# Fitting a helical minibinder to yeast Cdc53

This site on Cell division control protein 53 (Cdc53) from Saccharomyces cerevisiae mixes greasy side chains with charges of both signs. A binder has to cover the nonpolar surface without stranding polar groups away from water.

Target sequence: GSNKRLTEDERIEKELNTERQIFLEACIVRIMKAKRNLPHTTLVNECIAQSHQRFNAKVSMVKRAIDSLIQKGYLQRGDDGESYAYLA

Starting binder, 80 residues: NKLVELDEEIDEMMDEVFDMYDEAKEEYEEAIEEGEDDEEIEELREELREYDRLYIKLARAFMKVLEELKKEKKREKKSQ

Here is the predicted structure of the unmutated complex.
């Protein structure tokens, strides 16, 4: 089989998704670095607002970026389960 | 600390590119509304693409510097 090769359209879409993830992760970290602690809804809405001129960021994309940053150790979930704190 | 300074400098550059993009976007939308010719509109569209590419490059650098700062902080905590 040749399942390892991507079509040109699939390759372009994968690269776009990678760039959007990078954009959102950087966006979230910069917001949280400034604010230190924010509710989930506030962080998501601000991230969407900052990205809207460039692409239509879905809530699912932002949530995935937040989860990635928590796993990498940049963010921590708050005790109430509805907020995040910036880790140094 | 050179990494902290670099982190802050990249952060400032990202703000500047954000502002440049917003200004260029307003100019682009105004050109559409006023019915400017196709060549002018395409030039503005390409400017927007250039700012977007620059921002992604800066975002990649920002995250990389942040990762290096995190590694440096862990090494400092382990040293006695």
């Amino acid at each position: 089989g040749s399942n390892k090769r991507l079509t040109e359209d699939e390759r372009i879409e994968k690269e776009l998704n990678t760039e959007r993830q990078i954009f959102l992760e950087a966006c979230i970290v910069r917001i949280m670095k400034a604010k230190r602690n924010l509710p989930h809804t506030t962080l998501v809405n601000e991230c969407i607002a900052q990205s809207h001129q460039r692409f239509n960021a879905k809530v699912s994309m932002v949530k995935r970026a937040i989860d990635s940053l928590i796993q990498k150790g940049y963010l921590q979930r708050g005790d109430d389960g509805e907020s995040y704190a910036y880790l140094a | 600390n050179k990494l902290v300074e670099l982190d802050e400098e990249i952060d400032e550059m990202m703000d500047e590119v954000f502002d440049m993009y917003d200004e260029a976007k307003e100019e682009y939308e105004e050109a559409i509304e006023e019915g400017e010719d196709d060549e002018e509109i395409e030039e503005l569209r390409e400017e927007l693409r250039e700012y977007d590419r620059l921002y992604i490059k800066l975002a990649r650098a920002f995250m990389k510097v942040l990762e290096e700062l995190k590694k440096e902080k862990k090494r400092e905590k382990k040293s006695q």

The binder presents two helices. Helix 1 sets D7 against target K33 and D11 and D15 against target R30, then continues toward target Q53 and R54. Helix 2 crosses target I22, F23, A26 and V29 to reach the loop carrying Y74.

The structures are predictions, and every binding outcome is computed from them, not measured. Each round makes changes to the parent, the best design so far.

## Round 1: M14L/F62K

M14L/F62K leaves predicted affinity about level, so the parent stays. Leucine takes over methionine's contact with target R30. Lysine gives up the helix 2 phenylalanine's packing against target V29 and R30 and brings a positive charge near K33. Binder D11 meanwhile switches its salt bridge from target R30 to K33, which may offset the repulsion.

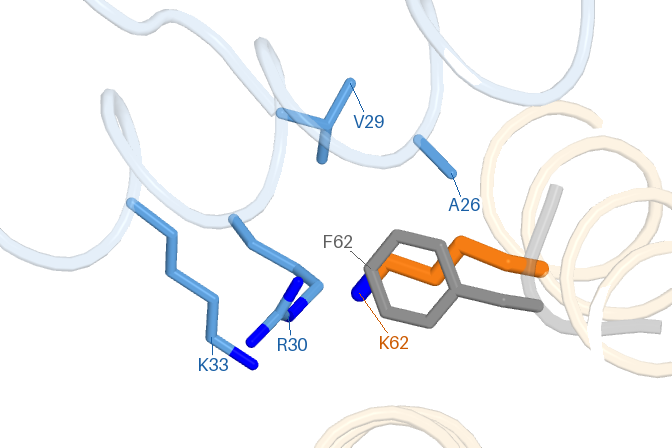
F62K beside target A26, V29, R30 and K33, with the old side chain gray, the new one orange and target residues blue. In every panel, a dashed line is a polar contact in that particular model; the text counts only contacts that most of the models share.

## Round 2: E29S/L66Y

With E29S/L66Y, predicted affinity falls sharply. Binder position 29, on helix 1, had little contact to lose. On helix 2, L66 lay against target V29 and Y74, whereas tyrosine leaves V29 and hydrogen-bonds to the backbone of K72 and G73. Binder K70 and K25 lose their own bonds to the target backbone, so the new bonds may simply come at too high a price.

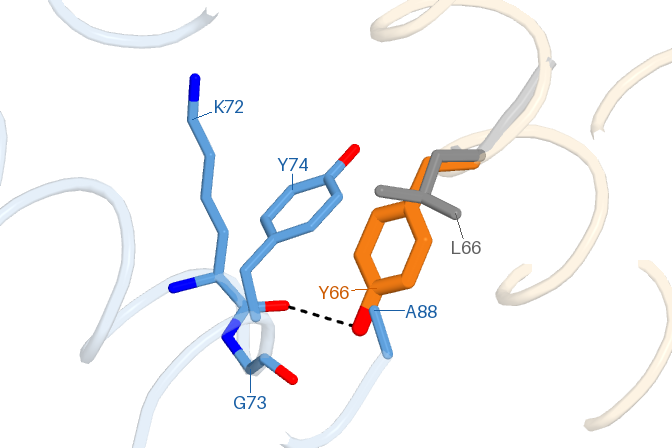
L66Y near target K72, G73, Y74 and A88, with the old binder laid onto the new pose.

## Round 3: D11Y/R60E

D11Y/R60E ranks far lower than the parent. Tyrosine rests against target R30 and K33 and bonds to the R30 backbone, but it cannot replace aspartate's salt bridge. At binder position 60, glutamate still touches target I22, as arginine did. Lost charge pairing is a plausible cause, though the charge reversal at 60 could contribute.

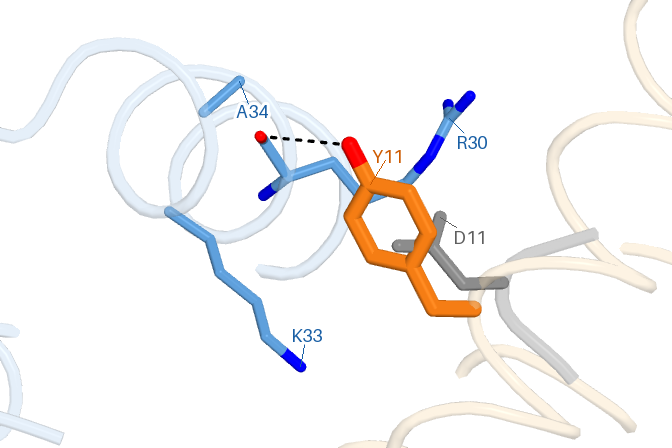
D11Y with target R30, K33 and A34.

## Round 4: F18S/E67D

F18S/E67D makes no appreciable difference to predicted binding and is not kept. Serine gives up the helix 1 ring's contacts with target F23 and Q50 and only grazes R54. Binder D67 retains a main-chain hydrogen bond to target Y74 but loses the one glutamate's side chain made. Binder Y55 now leans against target R54, perhaps compensating for the missing ring.

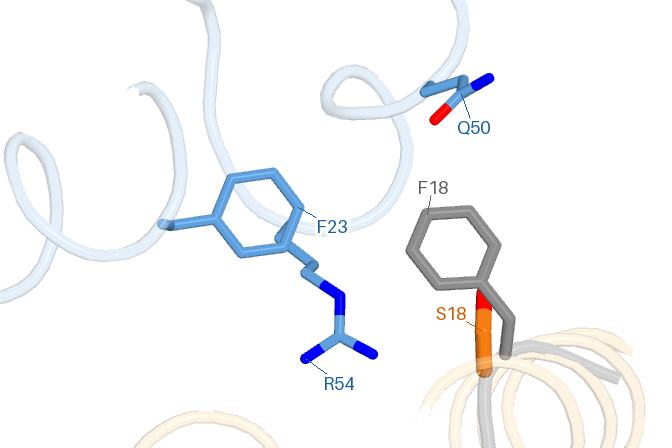
F18S with target F23, Q50 and R54.

## Round 5: D22H/M63R

D22H/M63R is predicted to diminish binding greatly. On helix 1, histidine gains a hydrogen bond to target Q53, which aspartate scarcely reached. On helix 2, methionine covered target E25, A26 and V29, while arginine forms a salt bridge with E25 but approaches the positive K72. A salt bridge seems poor payment for lost nonpolar packing and a nearby like charge.

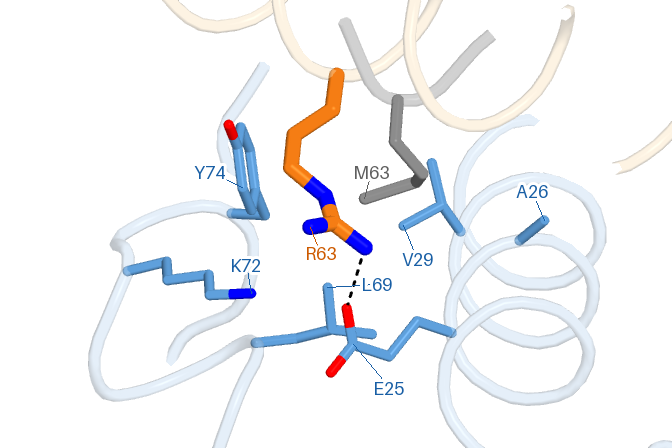
M63R among target E25, A26, V29, L69, K72 and Y74.

## Round 6: M14Q/K70N

Predicted affinity drops steeply with M14Q/K70N. Glutamine still lies against target R30, although it is more polar than methionine. Binder K70 reached along the target loop to bond with the K72 backbone and touch G73 and Y74. The shorter asparagine keeps only the Y74 contact, so lost reach may be part of the cost.

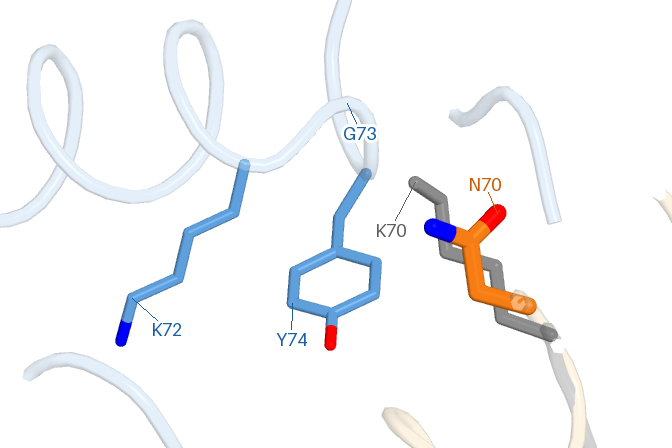
K70N beside target K72, G73 and Y74.

## Round 7: D11W/V17Y

The D11W/V17Y variant ranks far lower. Tryptophan lies against target R30 and K33 without aspartate's salt bridge or hydrogen bond, and binder Y55 also loses its bond to R30. Binder V17 only brushed target R54, and tyrosine finds no lasting partner. As in round 3, a ring appears a poor substitute for an acid facing these basic residues.

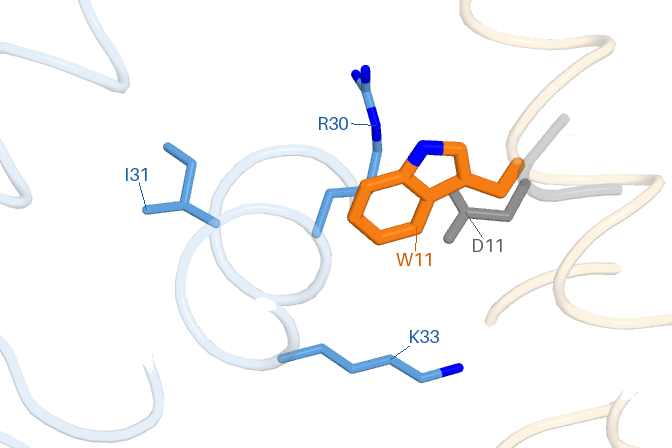
D11W with target R30, I31 and K33.

## Round 8: D22E/Y51H

D22E/Y51H is predicted to boost binding and becomes the parent. Glutamate, like aspartate, only skims target Q53, and neither residue at binder position 51, on helix 2, holds a contact with the target. Binder F18 even loses its packing against target R54. The contacts do not explain this gain.

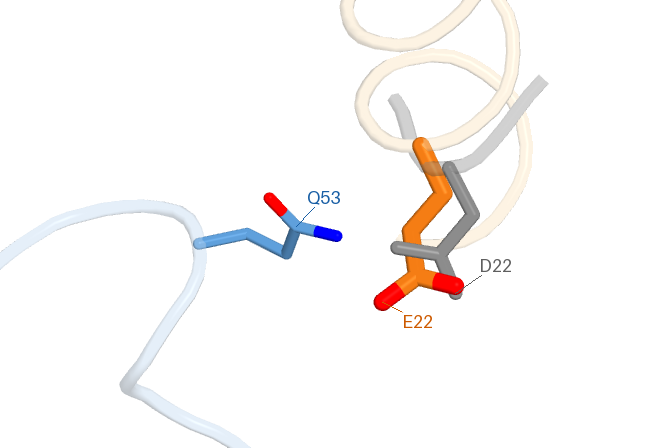
D22E next to target Q53.

## Round 9: F62M/K73R

Predicted affinity rises with F62M/K73R, and both changes are carried forward. Methionine covers the same target A26, V29 and R30 as phenylalanine did in the parent. Near the end of helix 2, arginine stays against target A88 but loses lysine's bond to its backbone, and binder Y21 loses its bond to the target Q53 backbone. Flexible methionine might fit more comfortably, but the contacts show no clear cause.

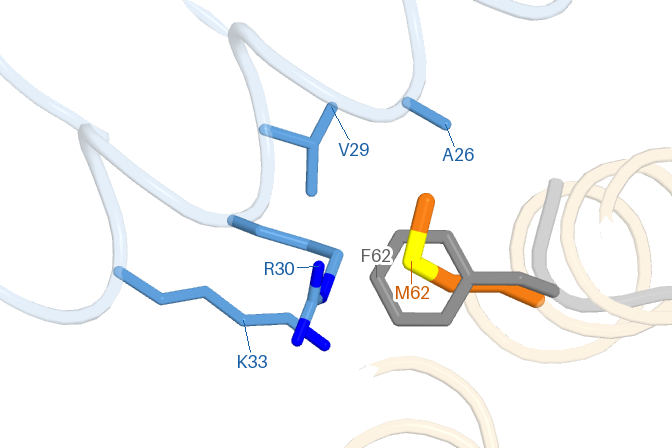
F62M against target A26, V29, R30 and K33.

## Round 10: D11Q/M14W

D11Q/M14W ranks lower than the new parent. Glutamine hydrogen-bonds to target R30 but lacks the charge for a salt bridge. Tryptophan extends methionine's R30 contact to target F23 and A26, while binder Y55 loses its bond to R30 and binder I56 leaves F23. The large ring may be displacing useful neighbours.

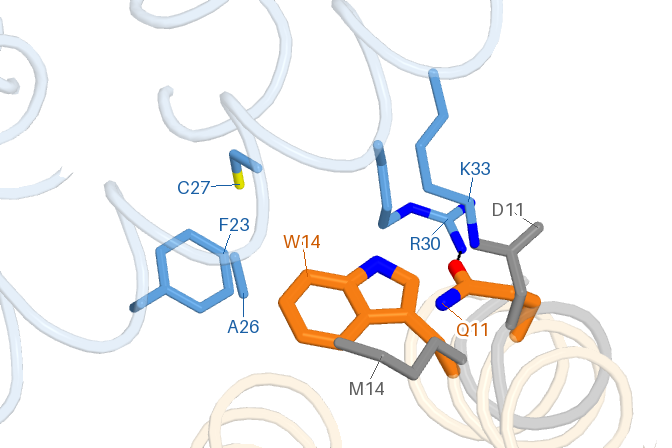
M14W and D11Q with target F23, A26, C27, R30 and K33.

## Round 11: Y55W/R60K

Predicted affinity falls with Y55W/R60K. In the middle of helix 2, tryptophan keeps tyrosine's contact with target F23 and adds A26, but the hydrogen bond to R30 disappears. Lysine preserves the charge at binder position 60 yet hardly reaches target I22. Both changes are chemically conservative, but each removes an interaction that may matter.

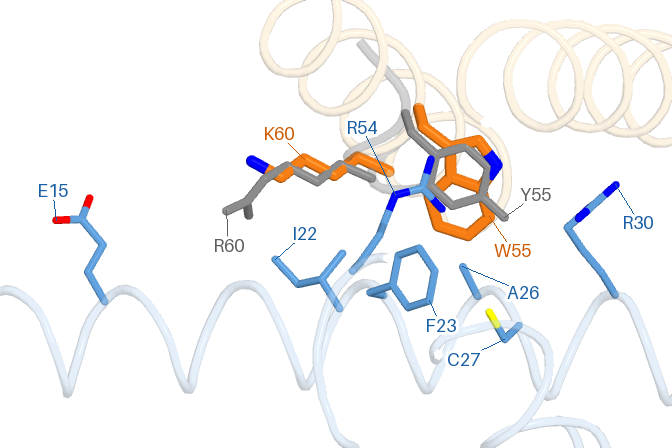
Y55W and R60K with target E15, I22, F23, A26, C27, R30 and R54.

## Round 12: D7R/Y21H

D7R/Y21H ranks far lower. The complex cannot be placed reliably, so its new contacts are unknown. In the parent, these helix 1 residues supply a salt bridge from D7 to target K33 and packing from Y21 against target Q53 and R54. Arginine could repel K33, and histidine offers a smaller, more polar ring, but both explanations are conjecture.

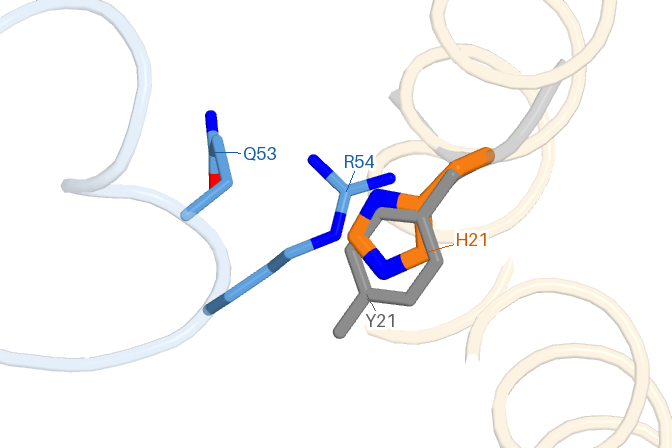
Y21H near target Q53 and R54, with the variant laid onto the earlier design's pose.

## Round 13: I56E/R60E

I56E/R60E is predicted to diminish binding. Binder I56 rested against target F23, whereas glutamate touches I22 and sits near the like-charged E19. Binder E60 loses arginine's contact with target I22. Acids probably suit this stretch badly because its nonpolar surface is already bordered by negative charge.

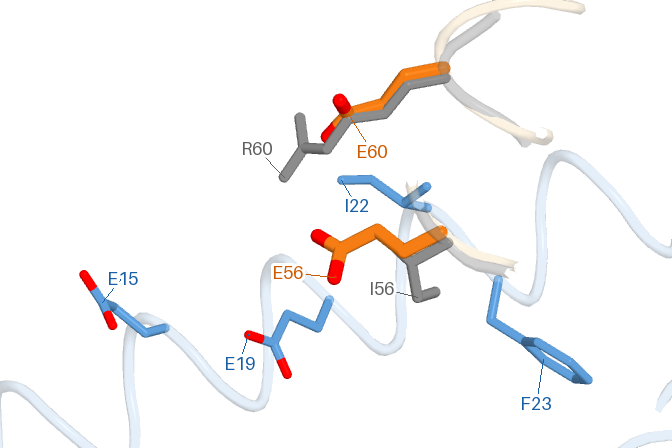
I56E and R60E with target E15, E19, I22 and F23.

## Round 14: M14I/E67P

A large fall in predicted affinity follows M14I/E67P. Isoleucine still meets target R30, but binder D11 and Y55 lose hydrogen bonds to that arginine. Proline touches target Y74 without either of glutamate's hydrogen bonds. Lacking a backbone NH, it may also strain helix 2.

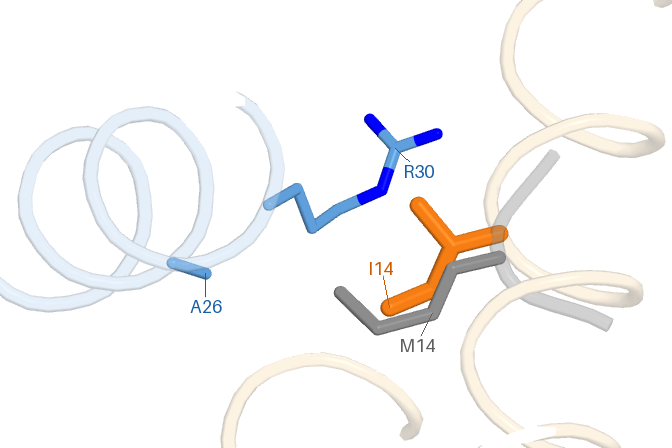
M14I beside target A26 and R30.

## Round 15: A59M/E67F

A59M/E67F also ranks far lower. On helix 2, alanine only grazed target I22 and A26, while methionine lies against F23 and A26. Phenylalanine loses glutamate's bonds to target Y74 and makes little contact in return. Binder F18 and Y21 leave target Q50 and Q53 respectively, so extra bulk at 59 may be shifting the fit.

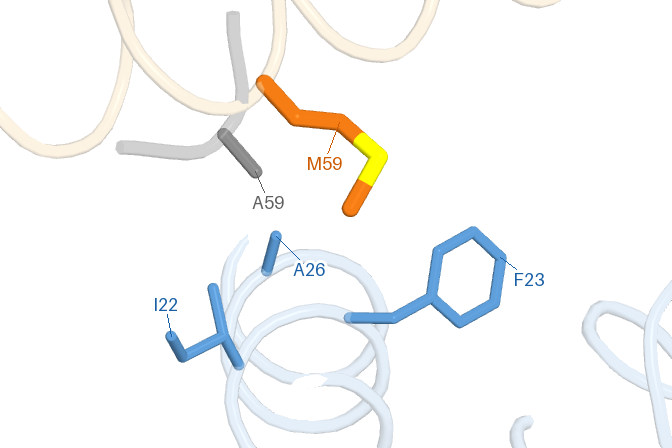
A59M with target I22, F23 and A26.

## Round 16: Y21F/M63F/K64A

With Y21F/M63F/K64A, predicted affinity rises, and the variant replaces the parent. Binder F21 keeps tyrosine's packing against target Q53 and R54, and position 64 has no lasting target contact before or after. The parent's M63 touched only target E25, whereas phenylalanine also spans A26, V29, L69 and Y74, although binder L66 leaves V29. Filling this largely nonpolar patch is the likeliest source of the gain, but no variant isolates it.

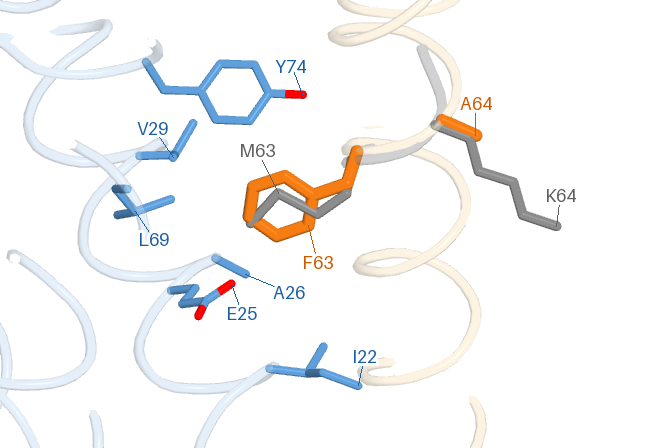
M63F and K64A with target I22, E25, A26, V29, L69 and Y74.

## The resulting design

The best design carries Y21F/D22E/Y51H/F62M/M63F/K64A/K73R. It ranks far higher than the start, and its interface is predicted with confidence.

Final sequence: NKLVELDEEIDEMMDEVFDMFEEAKEEYEEAIEEGEDDEEIEELREELREHDRLYIKLARAMFAVLEELKKERKREKKSQ

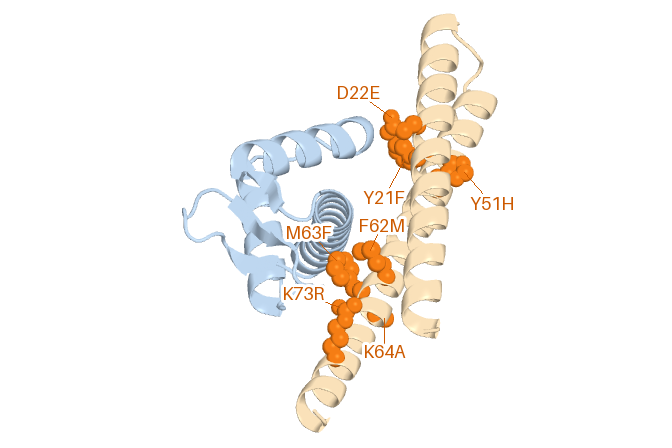
The whole final complex, with the target pale blue, the binder pale orange and side chains that differ from the start as orange spheres.

## What this target wants

The predictions favor nonpolar cover in the centre, with suitable polar partners around it. Because changes always came in groups, preferences at single positions remain inferences.

On helix 1, binder D7, D11 and D15 supply acids for target K33 and R30, and every variant that removes the charge at 11 ranks lower. Binder M14 lies against target R30, with leucine apparently tolerated. Further along, the favored design has a phenyl ring at 21 against target Q53 and R54, glutamate at 22, and K25 bonding to the target Q53 backbone. The ring at binder position 18 seems less critical.

On helix 2, binder I56, M62, F63 and L66 provide hydrophobic cover from target I22 and F23 across to Y74. Binder D52 pairs with target R54, Y55 combines packing with a bond to target R30, and R60 reaches target I22. At the target loop, the predictions favor an acid at binder position 67 to bond with Y74 and a long lysine at 70 to reach the K72 backbone.

They argue against acids at binder positions 56 and 60, positive charge at 7 or 63, and proline or phenylalanine at 67. Extra bulk at 14, 55, 59 or 66 also accompanies lower rankings, probably because the new contacts displace existing ones.